# Shaping an antibody Fv against a Tumebacillus STAS domain protein

Target, a STAS domain-containing protein from Tumebacillus: MLQYRLDVDTNRIYGERAEEILSSQHTHSLERLLPLTKPGFTVLIDLSKLNPEHLTLLTDNHPILLDYGVKRCAYLSSDYGTLGVLMKELRKRVAPPVERGYFTRRHDALRFLIEEKVEYAQ

Starting Fv: VH: EVKLEESGGGLVQPGGSMKLSCVASRFPLRSRAMNWVRQSPEKGLEWVAQILTSSLGGATHYAESVKGRFTISRDDSKSSVYLQMNNLRAEDTGIYYCTGRPFKNWGQGTLVTVSA VL: DIVMTQAAPSVPVTPGESVSISCRSSKSLKHSNGVNFLYWFLQRPGQSPQLLIYRAAYRASGVPDRFSGSGSGTAFTLRISRVEAEDVGVYYCMQDYETPYTFGAGTKLELK

The two are predicted to dock like this:
């Protein structure tokens, strides 16, 4: 099961496999967390032990992230096959303006999420 | 691209019943809290009911004016949300919209007229 | 219930002018993290409501940058720079801070 938490200080949602989360107090559905974000929020999803059901949920959830003003999404997995499948599915279903990155290392994903960019289009 | 379509409205007498449907295309409902909002010349826009996602237990909330008379439900496998309206009153007359939180997507509305 | 008040029922405007539409709430819409649970919608004649501004200040995707929202707590403003004919319609504010969600009565933008 993929579970979510919001870090209010960084304005970032984390999605992780359920077995890696020790306390349910910080685990919420996107529906409860998204209203508490500020536009320009970022998302990090750790897919390292993902099953096929989670991939479907990620593609289904992506449009609601856009509606709440997500800026960047980072997808983390040590499995290149998983990242490739997700990348193809998201490109089919969701067009820009959100920036997406696919990473095998957590620090690369976090660096991508904190970088600022100059916007050239509105 | 995303399309919400309400249906089921029409003319009904006070005390009658009616069921509205909202069908989504190119839009997975299961990730969204869904709402019914109605509009009349007398009251303007009025939120009516909400149903949360199945991951939140499908919890429902209602405007006080419709509690006990209206029931919102969802069938995510059919990409549909419903509003069962019982014991209808003249004040329930209006255009009924379905919309998904955060309210970017709205259907075209279905007219409900409650008249003797 | 939170009462949403739009004091002006209509605002006449000449194309090219800038206008502001006000909305006040009976209770603060500001969460402790600074987010304001306020929305602005435009309803053009014969159409469904269209989201313009969410969280008081952020334009929905596809909304022209001549629309901007400001304010916090209990007082909010929608500003429309250089009004165009397509901007004619009724502007509503709405809160989703708590159920029941509530709307203002609307402010009609009319061309002179």
């Amino acid at each position: 099961m993929l579970q979510y938490r919001l870090d209010v200080d960084t304005n970032r949602i984390y999605g992780e496999r359920a077995e890696e989360i020790l306390s349910s107090q910080h685990t919420h559905s996107l529906e409860r967390l998204l209203p508490l974000t500020k536009p320009g929020f970022t998302v990090l999803i750790d897919l390292s032990k993902l099953n096929p059901e989670h991939l479907t949920l990620l593609t289904d959830n992506h449009p609601i992230l856009l509606d709440y003003g997500v800026k960047r999404c980072a997808y983390l997995s040590s499995d290149y096959g998983t990242l490739g499948v997700l990348m193809k599915e998201l490109r089919k279903r969701v067009a820009p303006p959100v920036e997406r990155g696919y990473f095998t290392r957590r620090h690369d994903a976090l660096r991508f999420l904190i970088e600022e960019k100059v916007e050239y289009a509105q | 691209e995303v399309k919400l379509e309400e249906s089921g409205g029409g003319l009904v007498q006070p005390g009658g019943s009616m069921k509205l449907s909202c069908v989504a295309s190119r839009f997975p409902l299961r990730s969204r809290a869904m709402n019914w909002v109605r509009q009349s010349p007398e009251k303007g826009l009025e939120w009516v009911a909400q149903i949360l996602t199945s991951s939140l237990g499908g919890a429902t909330h209602y405007a006080e004016s419709v509690k006990g008379r209206f029931t919102i439900s969802r069938d995510d496998s059919k990409s549909s949300v419903y509003l069962q309206m019982n014991n209808l009153r003249a004040e329930d007359t209006g255009i009924y919209y379905c919309t998904g939180r955060p309210f970017k997507n709205w259907g075209q509305g279905t007219l409900v007229t409650v008249s003797a | 219930d939170i009462v949403m008040t739009q004091a002006a029922p209509s605002v006449p405007v000449t194309p090219g002018e800038s206008v502001s539409i006000s909305c006040r709430s009976s209770k603060s819409l500001k969460h402790s993290n600074g987010v304001n649970f306020l929305y602005w919608f435009l309803q053009r004649p014969g159409q469904s409501p269209q989201l313009l501004i969410y969280r008081a200040a952020y334009r929905a995707s596809g909304v022209p940058d001549r629309f901007s929202g400001s304010g916090s707590g209990t007082a909010f403003t929608l500003r429309i720079s250089r009004v165009e004919a397509e901007d004619v319609g009724v502007y509503y504010c709405m809160q989703d801070y708590e159920t029941p969600y509530t709307f203002g009565a609307g402010t009609k933008l009319e061309l002179k």

The site combined a helical stretch carrying Asp60, Asn61, Ile64, Asp67 and Tyr68 with a segment running from Ser29 to Pro39. The heavy chain covered the acidic helix and Glu31, while the light chain lay mainly over Pro35, Leu36 and Pro39.

Antibody residues are marked H: or L: and numbered sequentially along each chain; target residues have no prefix. All structures and binding outcomes here were computed, and none was measured. Each variant was built on the parent, the best design up to that point.

## 1. L:Tyr58Phe

L:Tyr58, in CDR-L2, rested against Pro39. The predicted effect of the substitution on binding was neutral, and the parent stayed. Phenylalanine kept the contact, suggesting that the hydroxyl added little to the ring's packing.

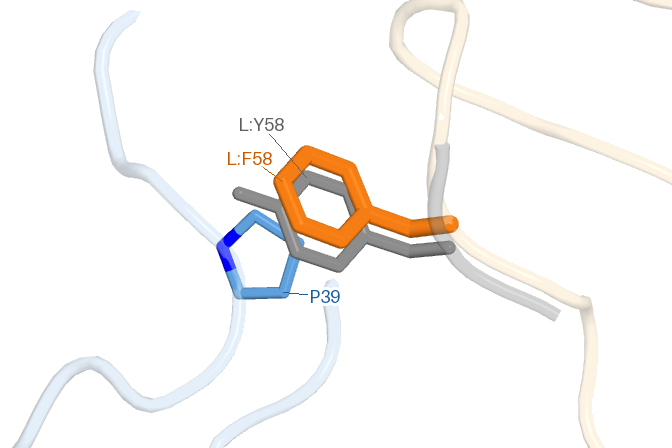
L:Tyr58Phe beside Pro39, with the old side chain gray, the new one orange and target residues blue. Throughout, dashed lines are the polar contacts of just the one model drawn; only those that persist from model to model count as bonds in the text.

## 2. H:Ser55Gln

H:Ser55, in CDR-H2, only grazed Ser29. In predicted binding, variant and parent tied, so serine remained. Glutamine packed against Ser29, but this contact was probably too peripheral to matter.

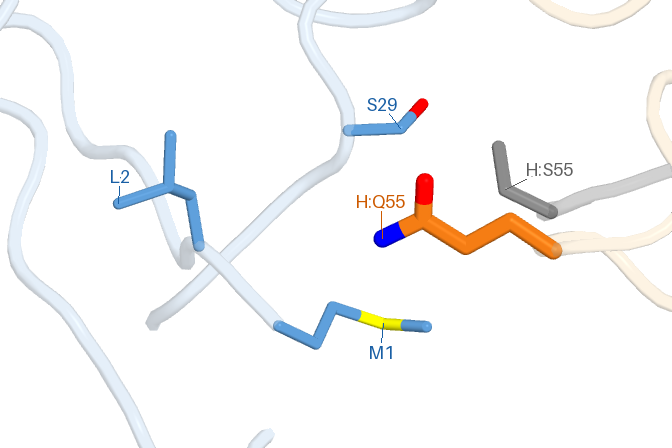
H:Ser55Gln with Met1, Leu2 and Ser29.

## 3. H:Pro102Leu, L:Tyr54Ser and L:Arg55Gly

H:Pro102 in CDR-H3 lay against Asp67 and Tyr68, framework L:Tyr54 against Pro39, and L:Arg55 in CDR-L2 against Pro35 and Tyr68. The prediction placed the variant far below the parent, and it was dropped.

No reliable pose emerged. Removing two large side chains and a loop-stiffening proline could have undermined the interface, though their shares could not be separated.

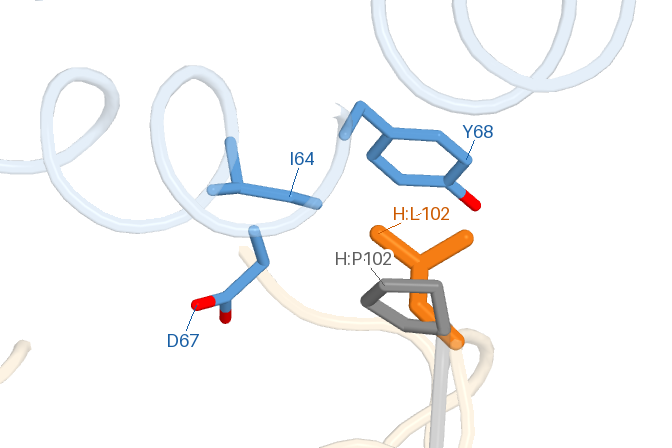
H:Pro102Leu overlaid on the parent's pose, with Ile64, Asp67 and Tyr68.

## 4. H:Ser31Ile, H:Ser55Tyr and L:Phe37Tyr

H:Ser31 in CDR-H1 touched Asn61, H:Ser55 brushed Ser29, and L:Phe37 in CDR-L1 packed against Pro35. The predicted effect on binding was strongly negative, and the parent stood.

The model could not place this variant with confidence. All three side chains grew, so crowding was a plausible cause.

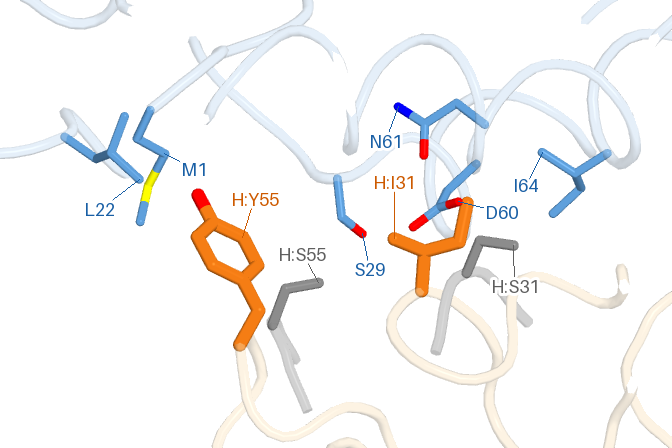
H:Ser31Ile and H:Ser55Tyr, with Ser29, Asp60, Asn61 and Ile64.

## 5. L:Asn33Leu

L:Asn33, in CDR-L1, touched Val8 and hydrogen-bonded to the Leu36 backbone. Against the parent, predicted binding was a draw, and asparagine stayed. Leucine kept the Val8 contact but lost the hydrogen bond, which was either worth little or offset by nonpolar packing.

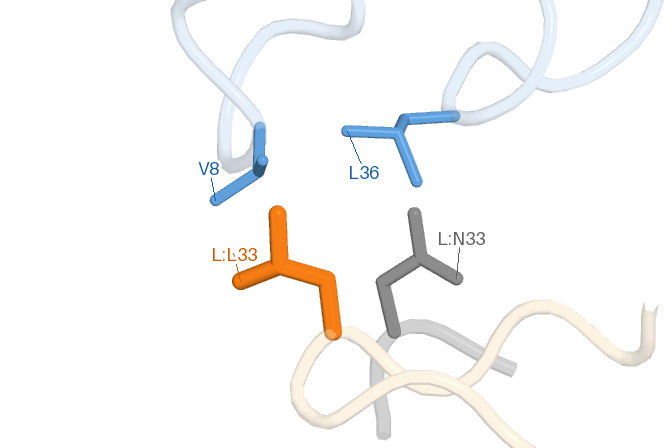
L:Asn33Leu with Val8 and Leu36.

## 6. L:Arg55Trp

L:Arg55 lay against both Pro35 and Tyr68. The calculation put this variant far below the parent, and arginine was retained.

The pose became uncertain, and here a single substitution was responsible. A slender, flexible side chain with several hydrogen-bond donors probably suited this spot in a way that a rigid indole could not.

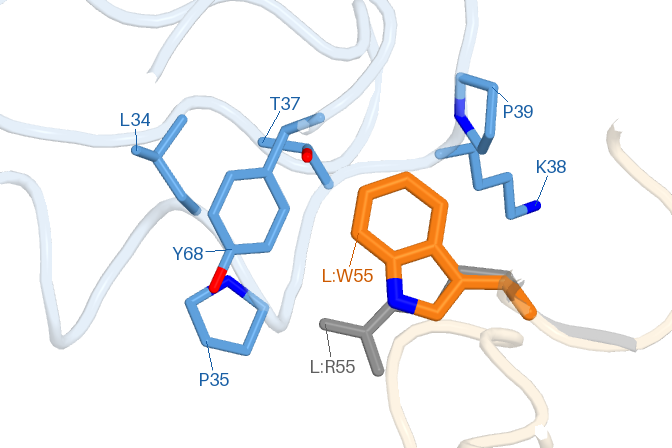
L:Arg55Trp overlaid on the parent's pose, with Pro35, Thr37 and Tyr68.

## 7. H:Arg30Ile and L:Phe37Thr

H:Arg30, in CDR-H1, formed a salt bridge with Asp60, and L:Phe37 covered Pro35. The pair's predicted effect on binding was negative, and neither was kept.

There was no dependable pose to inspect. Isoleucine cannot pair with a carboxylate, and threonine offers a proline little surface, so either loss might have been responsible.

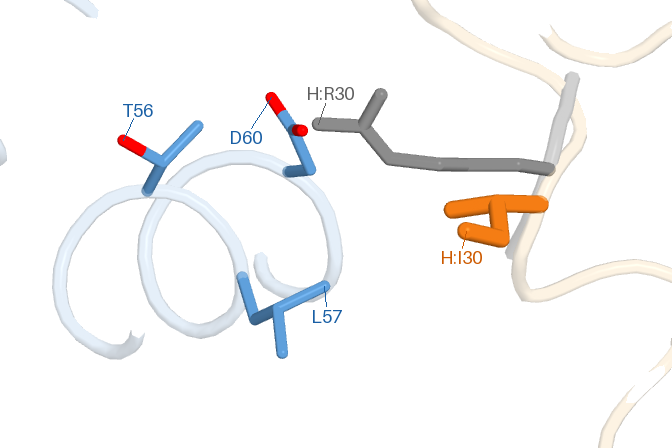
H:Arg30Ile with Thr56, Leu57 and Asp60.

## 8. H:Leu52Asp, H:Arg101Glu and L:Phe37Leu

H:Leu52 in CDR-H2 had no consistent target contact, while H:Arg101 in CDR-H3 and L:Phe37 both touched Pro35. Predicted binding favored the parent by a wide margin, so it stayed.

The complex was not confidently modelled. Two new carboxylates near an acidic surface may have been repelled, although the lost aromatic ring was also a suspect.

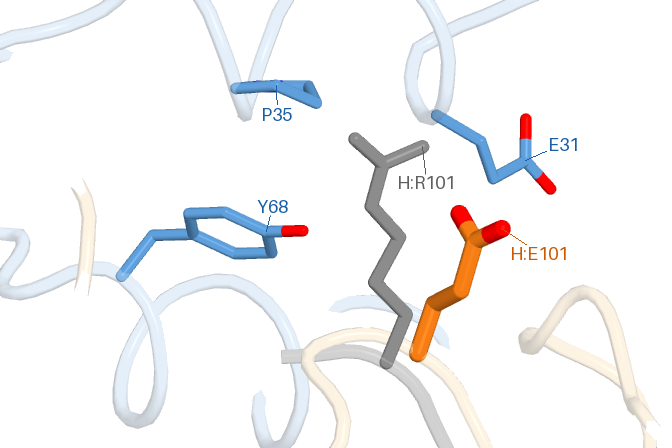
H:Arg101Glu with Glu31, Pro35 and Tyr68.

## 9. H:Ser31Ala and H:Arg101Asn

H:Ser31 sat against Asn61, and H:Arg101 against Pro35. The prediction placed the variant above the parent, and it became the new parent.

H:Ala31 still touched Asn61, while H:Asn101 only skimmed Ile64 and Tyr68. Elsewhere, H:Arg30 gained packing against Asp60, and H:Thr53 a backbone hydrogen bond to Glu31. Smaller side chains may have let the heavy-chain loops settle better, but neither substitution could be credited alone.

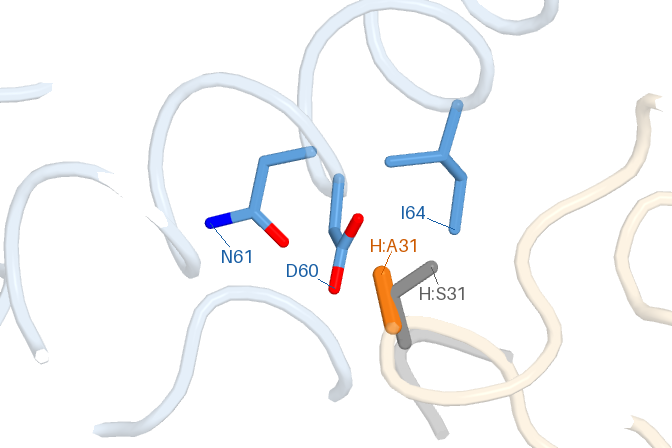
H:Ser31Ala with Asp60, Asn61 and Ile64.

## 10. H:Arg32Tyr

H:Arg32, in CDR-H1, packed against Ile64 and made a salt bridge with Asp67. The predicted effect on binding was positive, and the substitution was carried forward.

Tyrosine kept the packing and hydrogen-bonded to both Asp67 and the Ile64 backbone. Nearby, H:Lys104 exchanged its own salt bridge with Asp67 for a packing contact. The variant thus advanced despite losing two ion pairs, probably because a ring with a hydroxyl suited the adjoining nonpolar and polar groups on this helix.

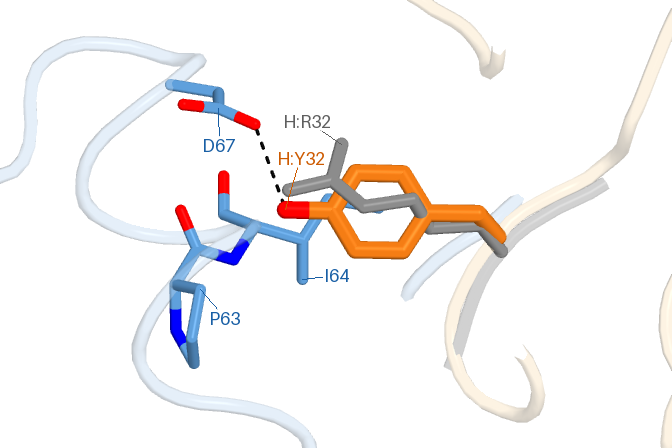
H:Arg32Tyr with Pro63, Ile64 and Asp67.

## 11. H:Asn101Asp and L:Tyr58Arg

H:Asn101 lightly touched Ile64 and Tyr68, and L:Tyr58 lay on Pro39. The predicted advantage went heavily to the parent, which was retained.

No trustworthy pose was found. As in variant 8, an acid at H:101 accompanied a large loss, perhaps through repulsion by the target's carboxylates. However, L:Tyr58Arg also removed a ring and brought positive charge near Lys38.

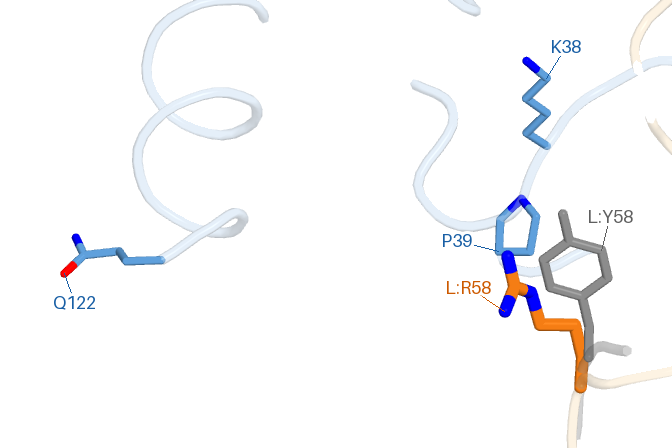
L:Tyr58Arg with Lys38, Pro39 and Gln122.

## 12. H:Leu52Arg, H:Thr53Tyr and H:Asn105His

In CDR-H2, H:Leu52 now packed against Glu31, which H:Thr53 held through packing and both backbone and side-chain hydrogen bonds. H:Asn105 in CDR-H3 barely reached Asp67. The calculation put the variant below the parent, and it was set aside.

H:His105 gained a hydrogen bond to Asp67, but H:Tyr53 merely packed against Glu31, and H:Arg52 only grazed Glu31 and the target's Arg32. Losing the hydrogen bonds to Glu31 was the likeliest cost.

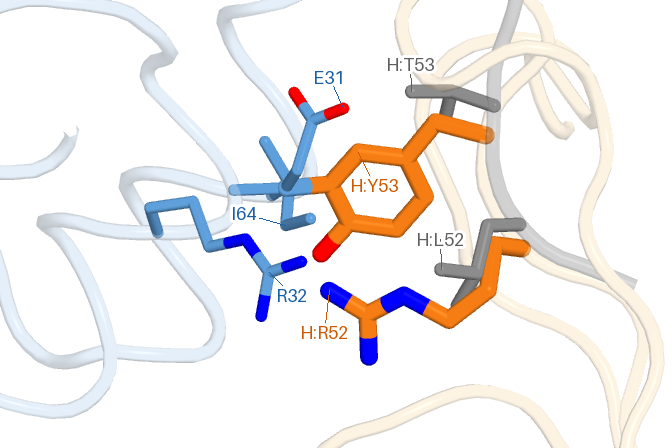
H:Thr53Tyr and H:Leu52Arg with target residues Glu31, Arg32 and Ile64.

## 13. H:Tyr32Met, L:Phe37Ile and L:Arg55Tyr

H:Tyr32 engaged Ile64 and Asp67, and L:Phe37 covered Pro35. In this parent, L:Arg55 hydrogen-bonded to the backbones of Leu34, Thr37 and Tyr68, and to the Thr37 side chain. The predicted effect on binding was severely negative, and the parent stayed.

The variant had no convincing pose. Methionine lacks tyrosine's hydroxyl, and tyrosine could hardly reproduce arginine's network. The result echoed variant 6, though any of the three substitutions may have contributed.

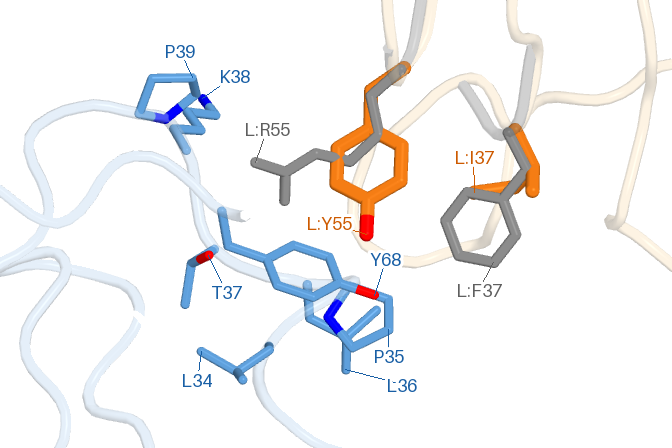
L:Arg55Tyr and L:Phe37Ile overlaid on the parent's pose, with Leu34, Pro35, Thr37 and Tyr68.

## 14. H:Leu56Thr, H:Lys104Val and L:Val35Leu

H:Leu56 in CDR-H2 packed against Glu31, H:Lys104 in CDR-H3 against Asp67, and L:Val35 in CDR-L1 against Leu36. In predicted binding the variant had the advantage, and it replaced the parent.

All three contacts survived. H:Thr56 added a hydrogen bond to Glu31, L:Leu35 also reached Lys38, and H:Asn105, next to the new valine, now hydrogen-bonded to Asp67. Neutral donors for the carboxylates and broader packing plausibly helped, but the gain belonged to the set.

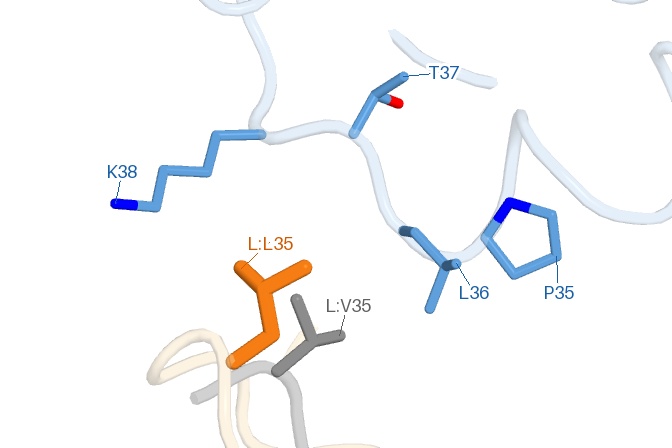
L:Val35Leu with Pro35, Leu36, Thr37 and Lys38.

## 15. H:Leu52Glu

H:Leu52 rested against Glu31. The prediction placed the variant level with the parent, so leucine remained. Glutamate kept the packing and formed a salt bridge with the target's Arg32, but also sat close to the like charge of Glu31. Attraction and repulsion may have cancelled.

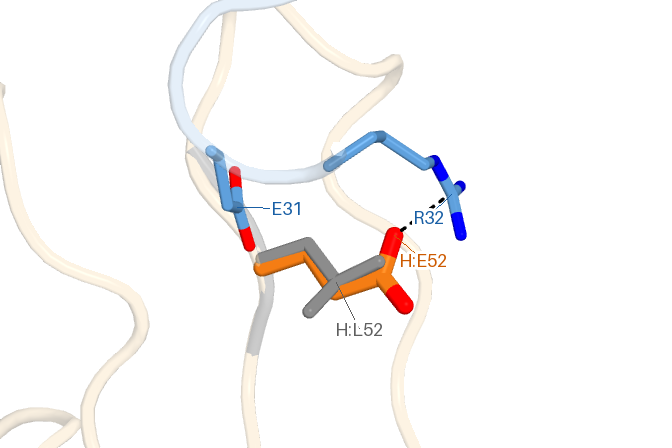
H:Leu52Glu with target residues Glu31 and Arg32.

## The final design and what the target favors

Variant 14 was the best overall, with a confidently modelled interface and predicted binding far better than the start's. It carried H:Ser31Ala, H:Arg32Tyr, H:Leu56Thr, H:Arg101Asn, H:Lys104Val and L:Val35Leu.

Final Fv: VH: EVKLEESGGGLVQPGGSMKLSCVASRFPLRAYAMNWVRQSPEKGLEWVAQILTSSTGGATHYAESVKGRFTISRDDSKSSVYLQMNNLRAEDTGIYYCTGNPFVNWGQGTLVTVSA VL: DIVMTQAAPSVPVTPGESVSISCRSSKSLKHSNGLNFLYWFLQRPGQSPQLLIYRAAYRASGVPDRFSGSGSGTAFTLRISRVEAEDVGVYYCMQDYETPYTFGAGTKLELK

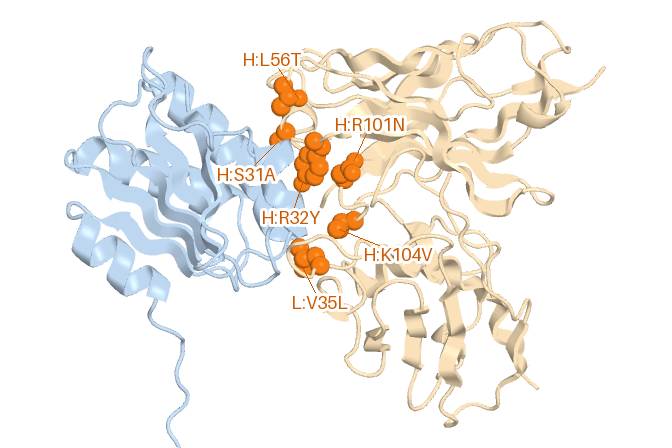
The final complex, with the target pale blue, the Fv pale orange and side chains that differ from the start as orange spheres.

On the heavy chain, the predictions favored mostly neutral hydrogen-bond donors against the target's acids: tyrosine at H:32 and asparagine at H:105 for Asp67, and threonines at H:53 and H:56 for Glu31. Only the tyrosine was shown to help on its own. H:Arg30 kept its salt bridge to Asp60, while H:Pro28, H:Pro102 and H:Val104 supplied compact packing along the helix.

On the light chain, they favored arginine at L:55, where it could reach the target's backbone, and packing over Pro35 to Pro39 from L:Phe37, L:Leu35 and the rings at L:54 and L:58. Every variant that replaced L:Phe37 lost ground, though always alongside other substitutions. L:Tyr58Phe, L:Asn33Leu, H:Ser55Gln and H:Leu52Glu made little difference.

The clearest thing to avoid was replacing L:Arg55, particularly with a bulky aromatic. More tentatively, the predictions argued against an acid at H:101, added bulk at H:31 or H:53, and giving up the arginine at H:30.